The target was a bacterial 4a-hydroxytetrahydrobiopterin dehydratase.

Target sequence: MDNWKIEPPKLKKEYKFKNFLSAINFVNEVAKISEELNHHPNIYIYYNVVIIETWTHSENGITEKDYELAKKIDGILEQSNQK

Starting binder sequence: QLSANEKMKAFFKKNAGEKDKRKFAKDMLKLQLDNGMISQKAYDKLIKAADAMDFPEELEPPKFGGDESDEEQFDMMLRFMELLQKNLRALLSQ

Here is the predicted structure of the unmutated complex.
Amino acid sequence: MDNWKIEPPKLKKEYKFKNFLSAINFVNEVAKISEELNHHPNIYIYYNVVIIETWTHSENGITEKDYELAKKIDGILEQSNQK
Amino acid sequence: QLSANEKMKAFFKKNAGEKDKRKFAKDMLKLQLDNGMISQKAYDKLIKAADAMDFPEELEPPKFGGDESDEEQFDMMLRFMELLQKNLRALLSQ
Repeated sequence: MDNWKIEPPKLKKEYKFKNFLSAINFVNEVAKISEELNHHPNIYIYYNVVIIETWTHSENGITEKDYELAKKIDGILEQSNQK
Repeated sequence: QLSANEKMKAFFKKNAGEKDKRKFAKDMLKLQLDNGMISQKAYDKLIKAADAMDFPEELEPPKFGGDESDEEQFDMMLRFMELLQKNLRALLSQ
């Protein structure tokens, strides 16, 4: 199942790409969304695998900001030819 | 033991017919607290907001019709959780 995982107090998802450049391009798109929302995830890059974790530090938990960020990040791939 | 994803999904399925939106929201907030998804501080203020809020029509708990995939059901849950917190926190900021 390719869902966001609720790993309290965070949301977490793993994305896999065909190559390193595709993974980096995805990270750059995540950065743009994060700046637009003024809400920033942890991003881990392992060659062609990207792991995103998001939570709201000031609330020590998951808020609407995290749910919104997760939704918009998934939207990057819905408009792309990348896998 | 059930994951947080499974516990939340079970909650939405068990309570799919609940007509009392305030009760649904408050029960969901309690489960989120018990699962560690929100802090006690967040729970305390969100519960007060839920008691005070006039629940809008668009804040409707998802109804799982039987044809939805697990992914679609989870997406519907996340969208509701987002919308609920957005509305409650907007009230807190007034």

All structures and effects on binding described here were predicted by computation, and none was measured.

## Variant 1

The starting binder received Asn35Leu and Phe74Ile. Asn35, in helix 2, grazed the target's Pro8, while Phe74, in helix 4, lay against its Asn3, Trp4 and Ile6. The variant came out ahead in the prediction and became the baseline. Leu35 still only brushed Pro8, and Ile74 kept just Asn3, but the binder's Leu78 now reached Trp4. The contacts did not clearly explain the gain or which change produced it.

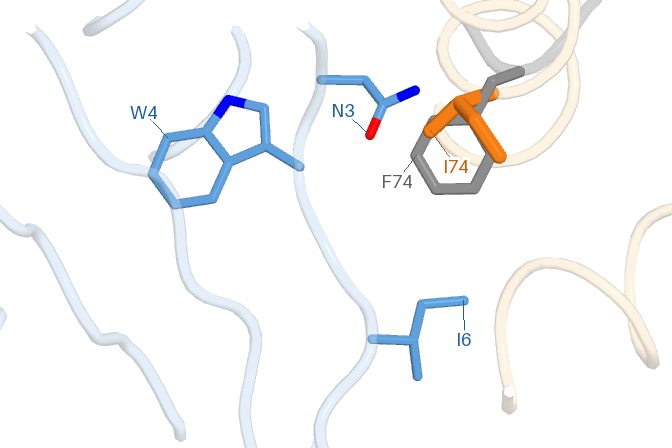
Phe74Ile beside target Asn3, Trp4 and Ile6, with the old side chain gray, the new one orange and target residues blue. Each close-up shows one of several predicted models, with close polar atoms joined by dashes; the text counts only contacts that most of the models share.

## Variant 2

Ile74Ser replaced the binder residue touching target Asn3, and Arg89Tyr replaced a helix 4 arginine that formed salt bridges with target Glu59 and Glu64. Predicted affinity was far lower. Ser74 made no lasting contact, and Tyr89 merely rested on Glu64. A neutral ring cannot balance two carboxylates, which probably mattered, although the loss at position 74 may have contributed.

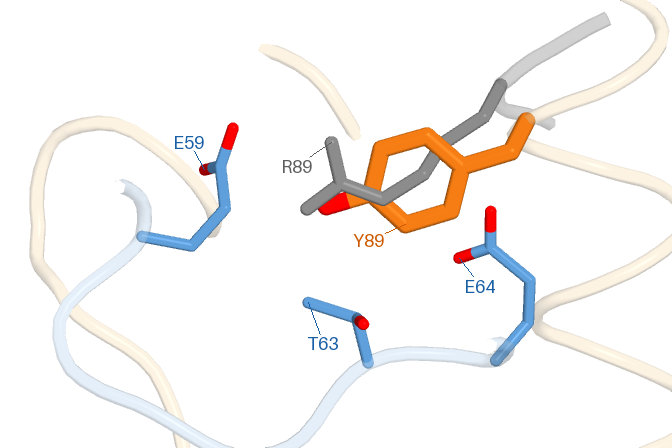
Arg89Tyr with target Glu59, Thr63 and Glu64.

## Variant 3

Ser39Thr and Arg79Ala were tested together. The binder's loop residue Ser39 hydrogen-bonded to the backbone of target Glu59, whereas Arg79, in helix 4, had no consistent partner. The prediction was essentially unchanged, and the baseline was retained. Thr39 traded the hydrogen bond for contact with target Asn60, and Ala79 remained unengaged. Neither original side chain appeared essential.

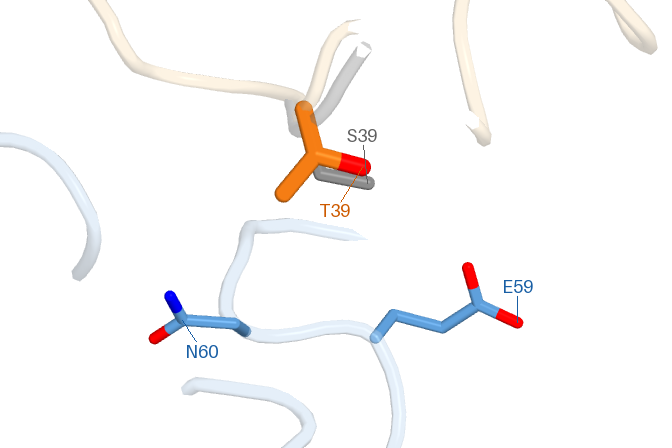
Ser39Thr with target Glu59 and Asn60.

## Variant 4

Arg79Pro and Met81Gln both fell in the binder's helix 4, where Arg79 made no stable contact and Met81 leaned on target Tyr67. By the model, this variant was much less likely to bind, and it could not be placed reliably on the target. Since alanine had been tolerated at position 79, proline may have disrupted the helix. A polar glutamine may also have suited the tyrosine ring poorly.

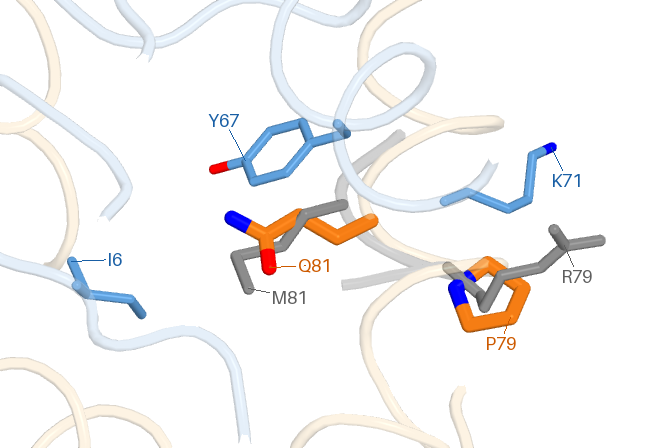
Met81Gln and Arg79Pro, laid onto the baseline's pose, with target Ile6, Tyr67 and Lys71.

## Variant 5

Met37Phe altered a binder loop residue that nestled against target Ile6 and Ile62 and shared a backbone hydrogen bond with Ile62. Arg89His altered the partner of target Glu59 and Glu64. The pair was expected to hurt severely, and no dependable binding arrangement emerged. A rigid ring may not have fitted where flexible methionine did, and histidine, short and mostly uncharged, was probably a poor substitute for arginine.

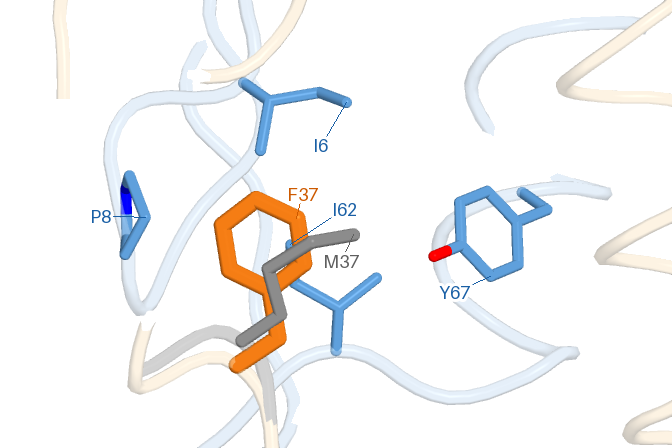
Met37Phe, laid onto the baseline's pose, with target Ile6, Pro8, Ile62 and Tyr67.

## Variant 6

The next changes were Asn5Glu and Asp70Leu. In the binder's helix 1, Asn5 hydrogen-bonded to the backbone of target Trp4 and Ile6 and touched Lys5 and Ile6; Asp70, in helix 4, skimmed target Asn3. The variant fell far behind in the prediction. Glu5 lost the bond to Trp4, and Leu70 found no regular partner. Asparagine can both donate and accept hydrogen bonds, so it plausibly matched the exposed backbone better than a carboxylate, which only accepts.

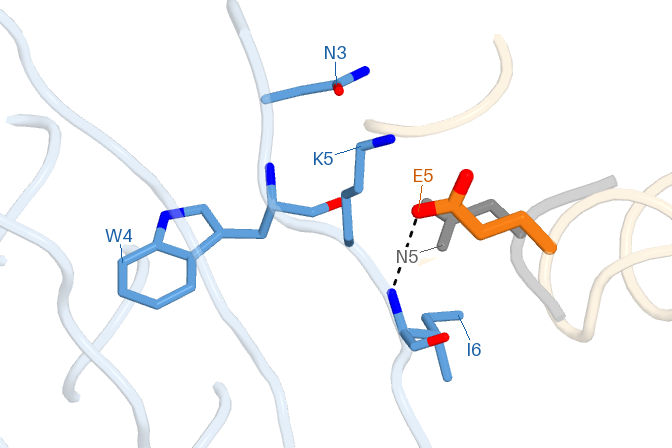
Asn5Glu with target Asn3, Trp4, Lys5 and Ile6.

## Variant 7

Ile74His and Leu78Phe lay one turn apart on the binder's helix 4. Ile74 had contacted target Asn3, and Leu78 target Trp4 and Tyr67. Predicted affinity was higher, and this variant became the baseline. His74 touched both Asn3 and Trp4, Phe78 spanned Trp4, Ile6, Leu11 and Tyr67, and the binder's Met8 gained contact with Ile6. The phenyl ring probably covered this hydrophobic patch more fully, though histidine may have shared in the gain.

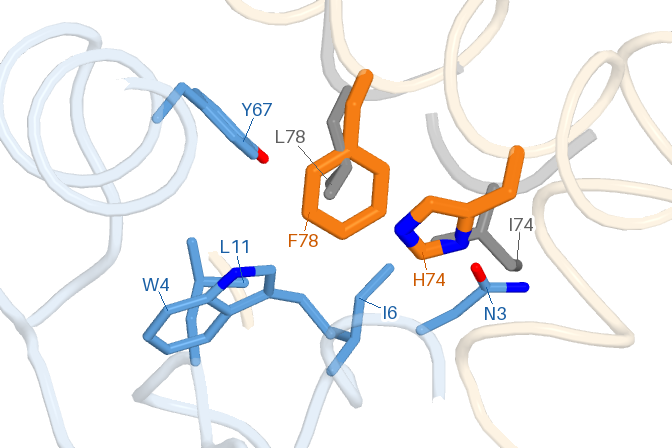
Leu78Phe and Ile74His with target Asn3, Trp4, Ile6, Leu11 and Tyr67.

## Variant 8

Met37Gln was combined with Glu82Asp. In this baseline, Met37 touched target Ile6, Pro8 and Ile62. Glu82, in helix 4, lay against target Tyr67 and the like-charged Glu68 and formed a salt bridge with Lys71. The model made binding much less likely and gave no trustworthy placement. An amide among nonpolar side chains was a plausible cause, but the shortened acid could not be excluded.

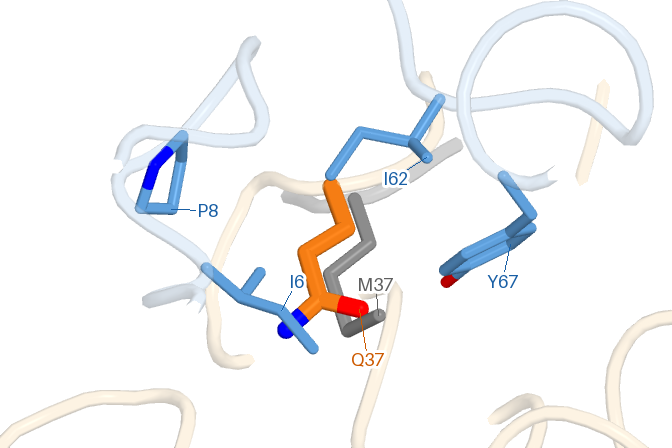
Met37Gln with target Ile6, Pro8, Ile62 and Tyr67.

## Variant 9

Glu82Asp, at the binder's contact with target Tyr67, Glu68 and Lys71, was next paired with Leu35Ile, at the fringe of target Pro8. This variant came out behind in the prediction. Asp82 kept Tyr67 and the salt bridge but left Glu68. Ile35 remained marginal, and the binder's Met37 lost Pro8. Shorter reach or a shifted loop may have been responsible. The milder decline suggested that Met37Gln had contributed in variant 8.

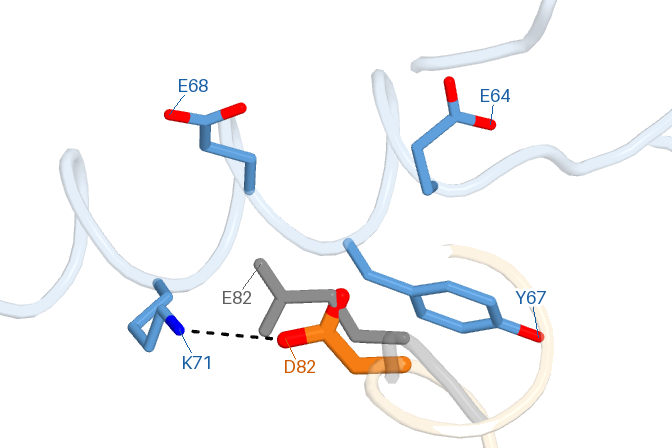
Glu82Asp with target Glu64, Tyr67, Glu68 and Lys71.

## Variant 10

Asn5Asp changed the residue bonded to the backbone of target Trp4 and Ile6, and Leu35Val changed the one grazing target Pro8. Together they were expected to hurt. Asp5 held only the hydrogen bond to Ile6, again consistent with a need for the amide donor. Val35 stayed peripheral, and the binder's Met37 lost Pro8, as it had with Ile35, so β-branching at position 35 may have disturbed the adjoining loop.

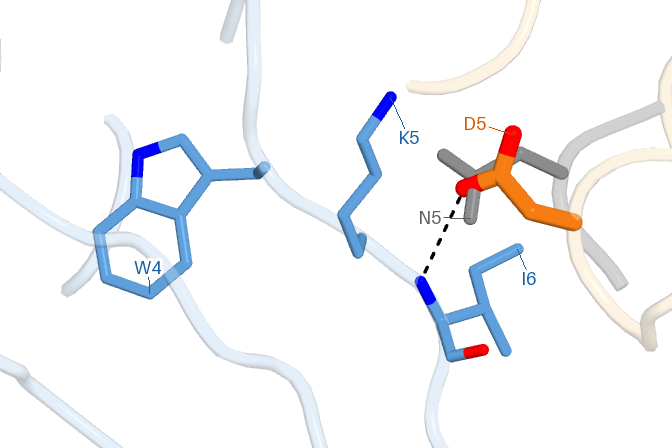
Asn5Asp with target Trp4, Lys5 and Ile6.

## Variant 11

This variant carried Gly36Leu and Phe78Tyr. The binder's loop residue Gly36 lightly touched target Pro8 and Pro9, and Phe78 covered target Trp4, Ile6, Leu11 and Tyr67. Predicted affinity was much lower. Leu36 settled on Pro8, but Tyr78 retained only Ile6 and Tyr67, and the binder's Met8, Met37 and His74 each lost a contact. The hydroxyl may have been unwelcome in the nonpolar patch, and replacing glycine may have strained the loop.

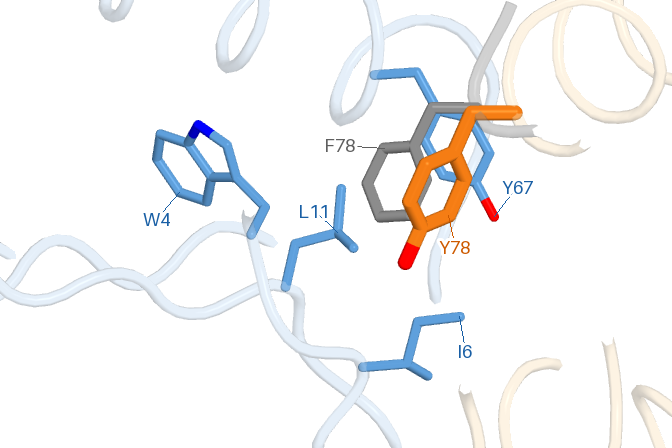
Phe78Tyr with target Trp4, Ile6, Leu11 and Tyr67.

## Variant 12

Ser39Thr, at the hydrogen bond to target Glu59, was joined by Phe78Met, at the center of the target's hydrophobic patch. The result was less likely to bind, by the model. Thr39 again touched target Asn60 instead, while Met78 reached Leu11 and Tyr67 but not Trp4 or Ile6. Because Ser39Thr had appeared harmless in variant 3, loss of the broad ring was the likelier cause.

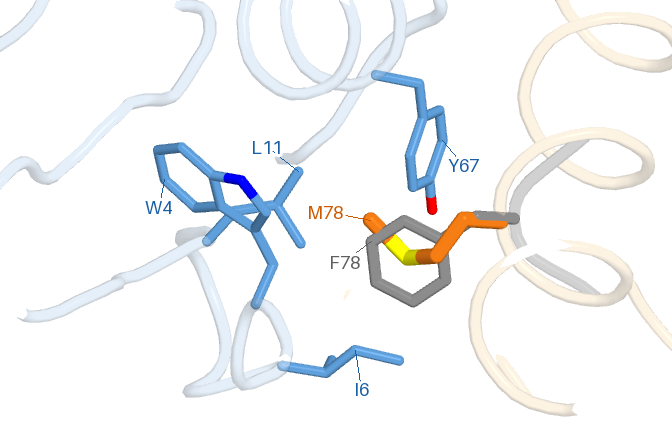
Phe78Met with target Trp4, Ile6, Leu11 and Tyr67.

## Variant 13

Phe78Ile and Arg89Lys replaced the binder's ring on the hydrophobic patch and its arginine at target Glu59 and Glu64. The prediction put the variant well behind the baseline. Ile78 touched only target Ile6 and Tyr67. Lys89 preserved both salt bridges but no longer lay against Glu59, and the binder's Lys45, in helix 3, lost its own bridge to that residue. The binder's Asn5 and His74 also released Trp4. Retaining hydrophobicity and charge was apparently insufficient without the original shapes.

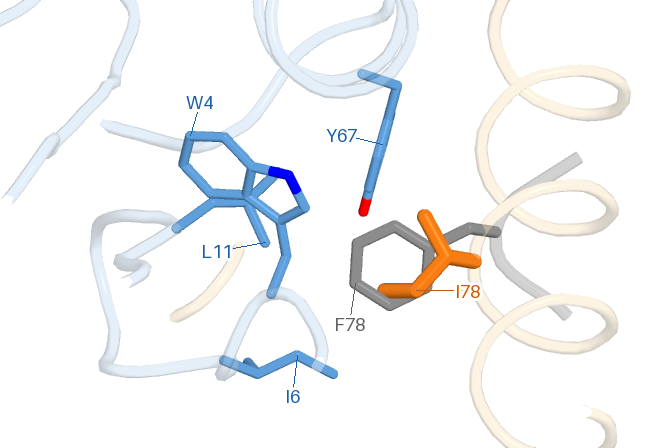
Phe78Ile with target Trp4, Ile6, Leu11 and Tyr67.

## Variant 14

Gly36Met, beside target Pro8 and Pro9, accompanied Glu82Asp, beside target Tyr67, Glu68 and Lys71. Predicted affinity dropped sharply. Met36 added no firm contact, Asp82 behaved as in variant 9, and the binder's Met37 lost Pro8. The steeper fall than in variant 9 pointed toward position 36, where the loop may have needed a backbone conformation that glycine adopts most easily.

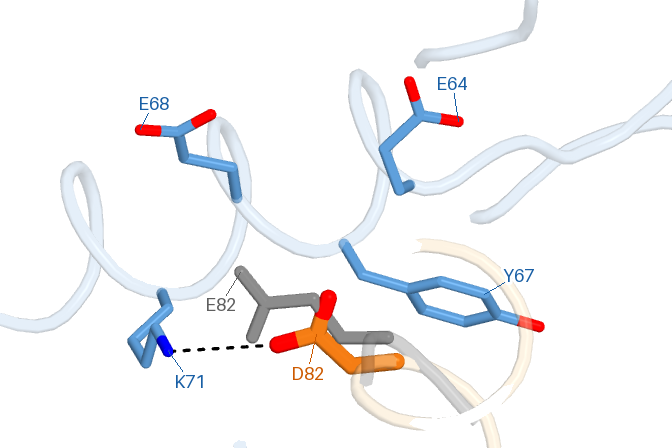
Glu82Asp with target Glu64, Tyr67, Glu68 and Lys71.

## Variant 15

Ala4Ile enlarged a helix 1 residue resting on target Ile6 and Pro8, and Met37Val shortened the loop residue touching target Ile6, Pro8 and Ile62. By the model, binding became less likely. Ile4 gained no new partners. Val37 kept Ile6 and Ile62, including the backbone bond, but missed Pro8, and the binder's Met8 lost Ile6. Valine was perhaps too short, or isoleucine may have crowded its neighbors.

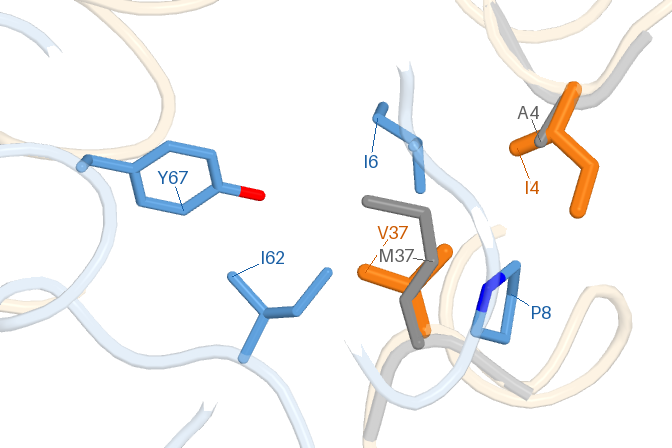
Met37Val and Ala4Ile with target Ile6, Pro8, Ile62 and Tyr67.

## Variant 16

Arg79Lys and Arg89Gln replaced two binder arginines. In this baseline Arg79 sat near the like-charged target Lys71, while Arg89 bridged target Glu59 and Glu64. The changes were expected to hurt substantially. Lys79 had no persistent contact, Gln89 touched Glu64 without either salt bridge, and the binder's Gln85 lost its hydrogen bond to the backbone of target Ile62. As position 79 had tolerated alanine, the missing charge at 89 was the more probable cause.

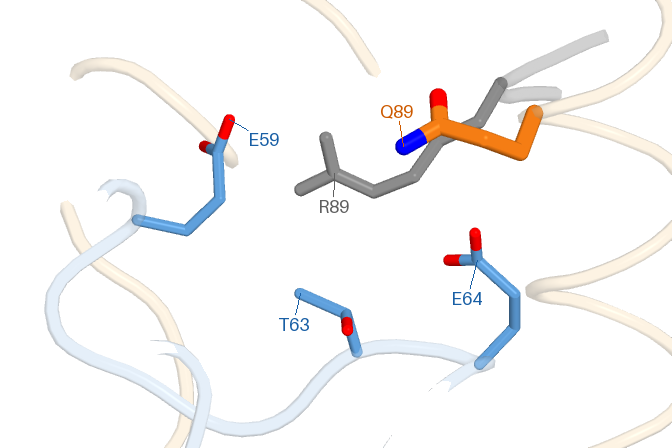
Arg89Gln with target Glu59, Thr63 and Glu64.

## Variant 17

His74Leu and Phe78Gln exchanged the two binder rings flanking target Trp4; His74 also touched target Asn3, and Phe78 target Ile6, Leu11 and Tyr67. Predicted affinity was lower. Leu74 kept only Asn3. Gln78 hydrogen-bonded to the Trp4 backbone and touched Tyr67, but left Ile6 and Leu11. The new polar bond apparently did not repay the lost nonpolar coverage.

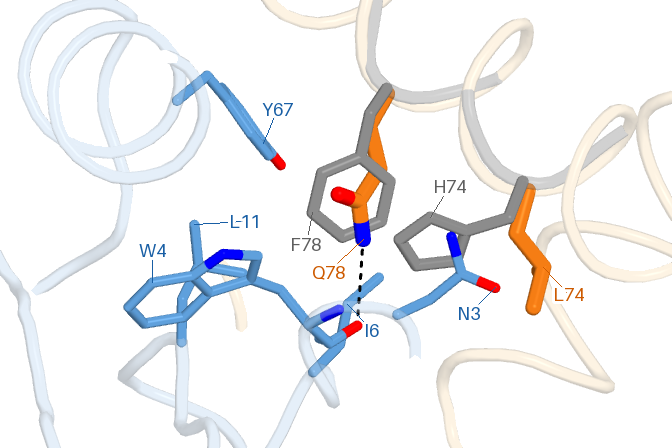
Phe78Gln and His74Leu with target Asn3, Trp4, Ile6, Leu11 and Tyr67.

## Variant 18

Phe78Leu restored the starting residue over the target's hydrophobic patch, and Glu82Val replaced the salt-bridge partner of target Lys71. This pair came out far behind in the prediction. Leu78 touched only target Ile6, Val82 touched only target Tyr67, and the binder's Asn5 lost its bond to Trp4. Reduced coverage and the broken salt bridge probably both contributed.

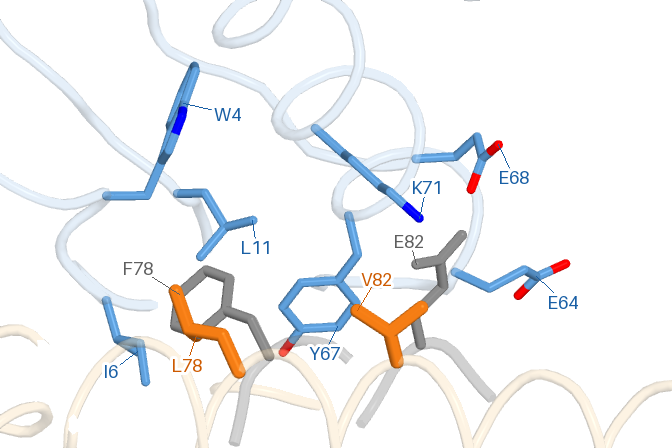
Phe78Leu and Glu82Val with target Trp4, Ile6, Leu11, Glu64, Tyr67, Glu68 and Lys71.

## Final design and target preferences

Variant 7 was the best design overall. It differed from the start by Asn35Leu, Phe74His and Leu78Phe, had higher predicted affinity, and its interface was modelled with confidence.

Final binder sequence: QLSANEKMKAFFKKNAGEKDKRKFAKDMLKLQLDLGMISQKAYDKLIKAADAMDFPEELEPPKFGGDESDEEQHDMMFRFMELLQKNLRALLSQ

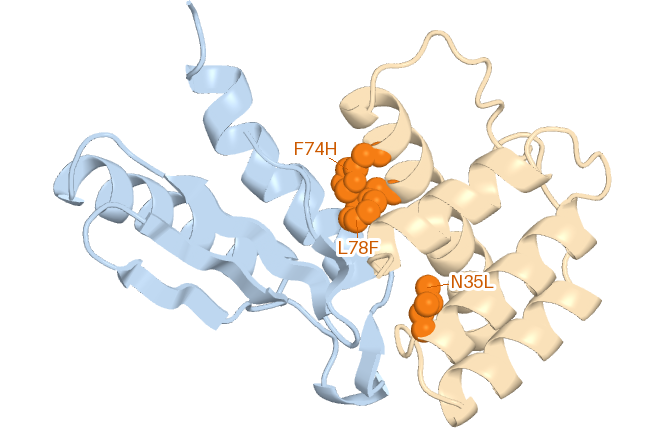
The final complex, with the target pale blue, the binder pale orange and side chains differing from the start shown as orange spheres.

Because changes came in pairs, preferences at single positions remained inferences. The predictions favored phenylalanine at binder position 78, covering target Trp4, Ile6, Leu11 and Tyr67, with His74 beside Trp4 and Met81 on Tyr67. Variants with smaller or more polar residues at 78 all trailed. The predictions also favored a long, flexible, nonpolar residue at binder position 37, against target Ile6, Pro8 and Ile62, preceded by Leu35 and Gly36.

Among the binder's polar residues, the model preferred Asn5 for the backbone of target Trp4 and Ile6, Glu82 for target Lys71, and Arg89 for target Glu59 and Glu64. Threonine at 39 and alanine at 79 were tolerated. The predictions argued against acids at binder position 5, β-branched residues at 35, bulk at 36, a shortened or neutral residue at 82, loss of arginine at 89, and proline within helix 4.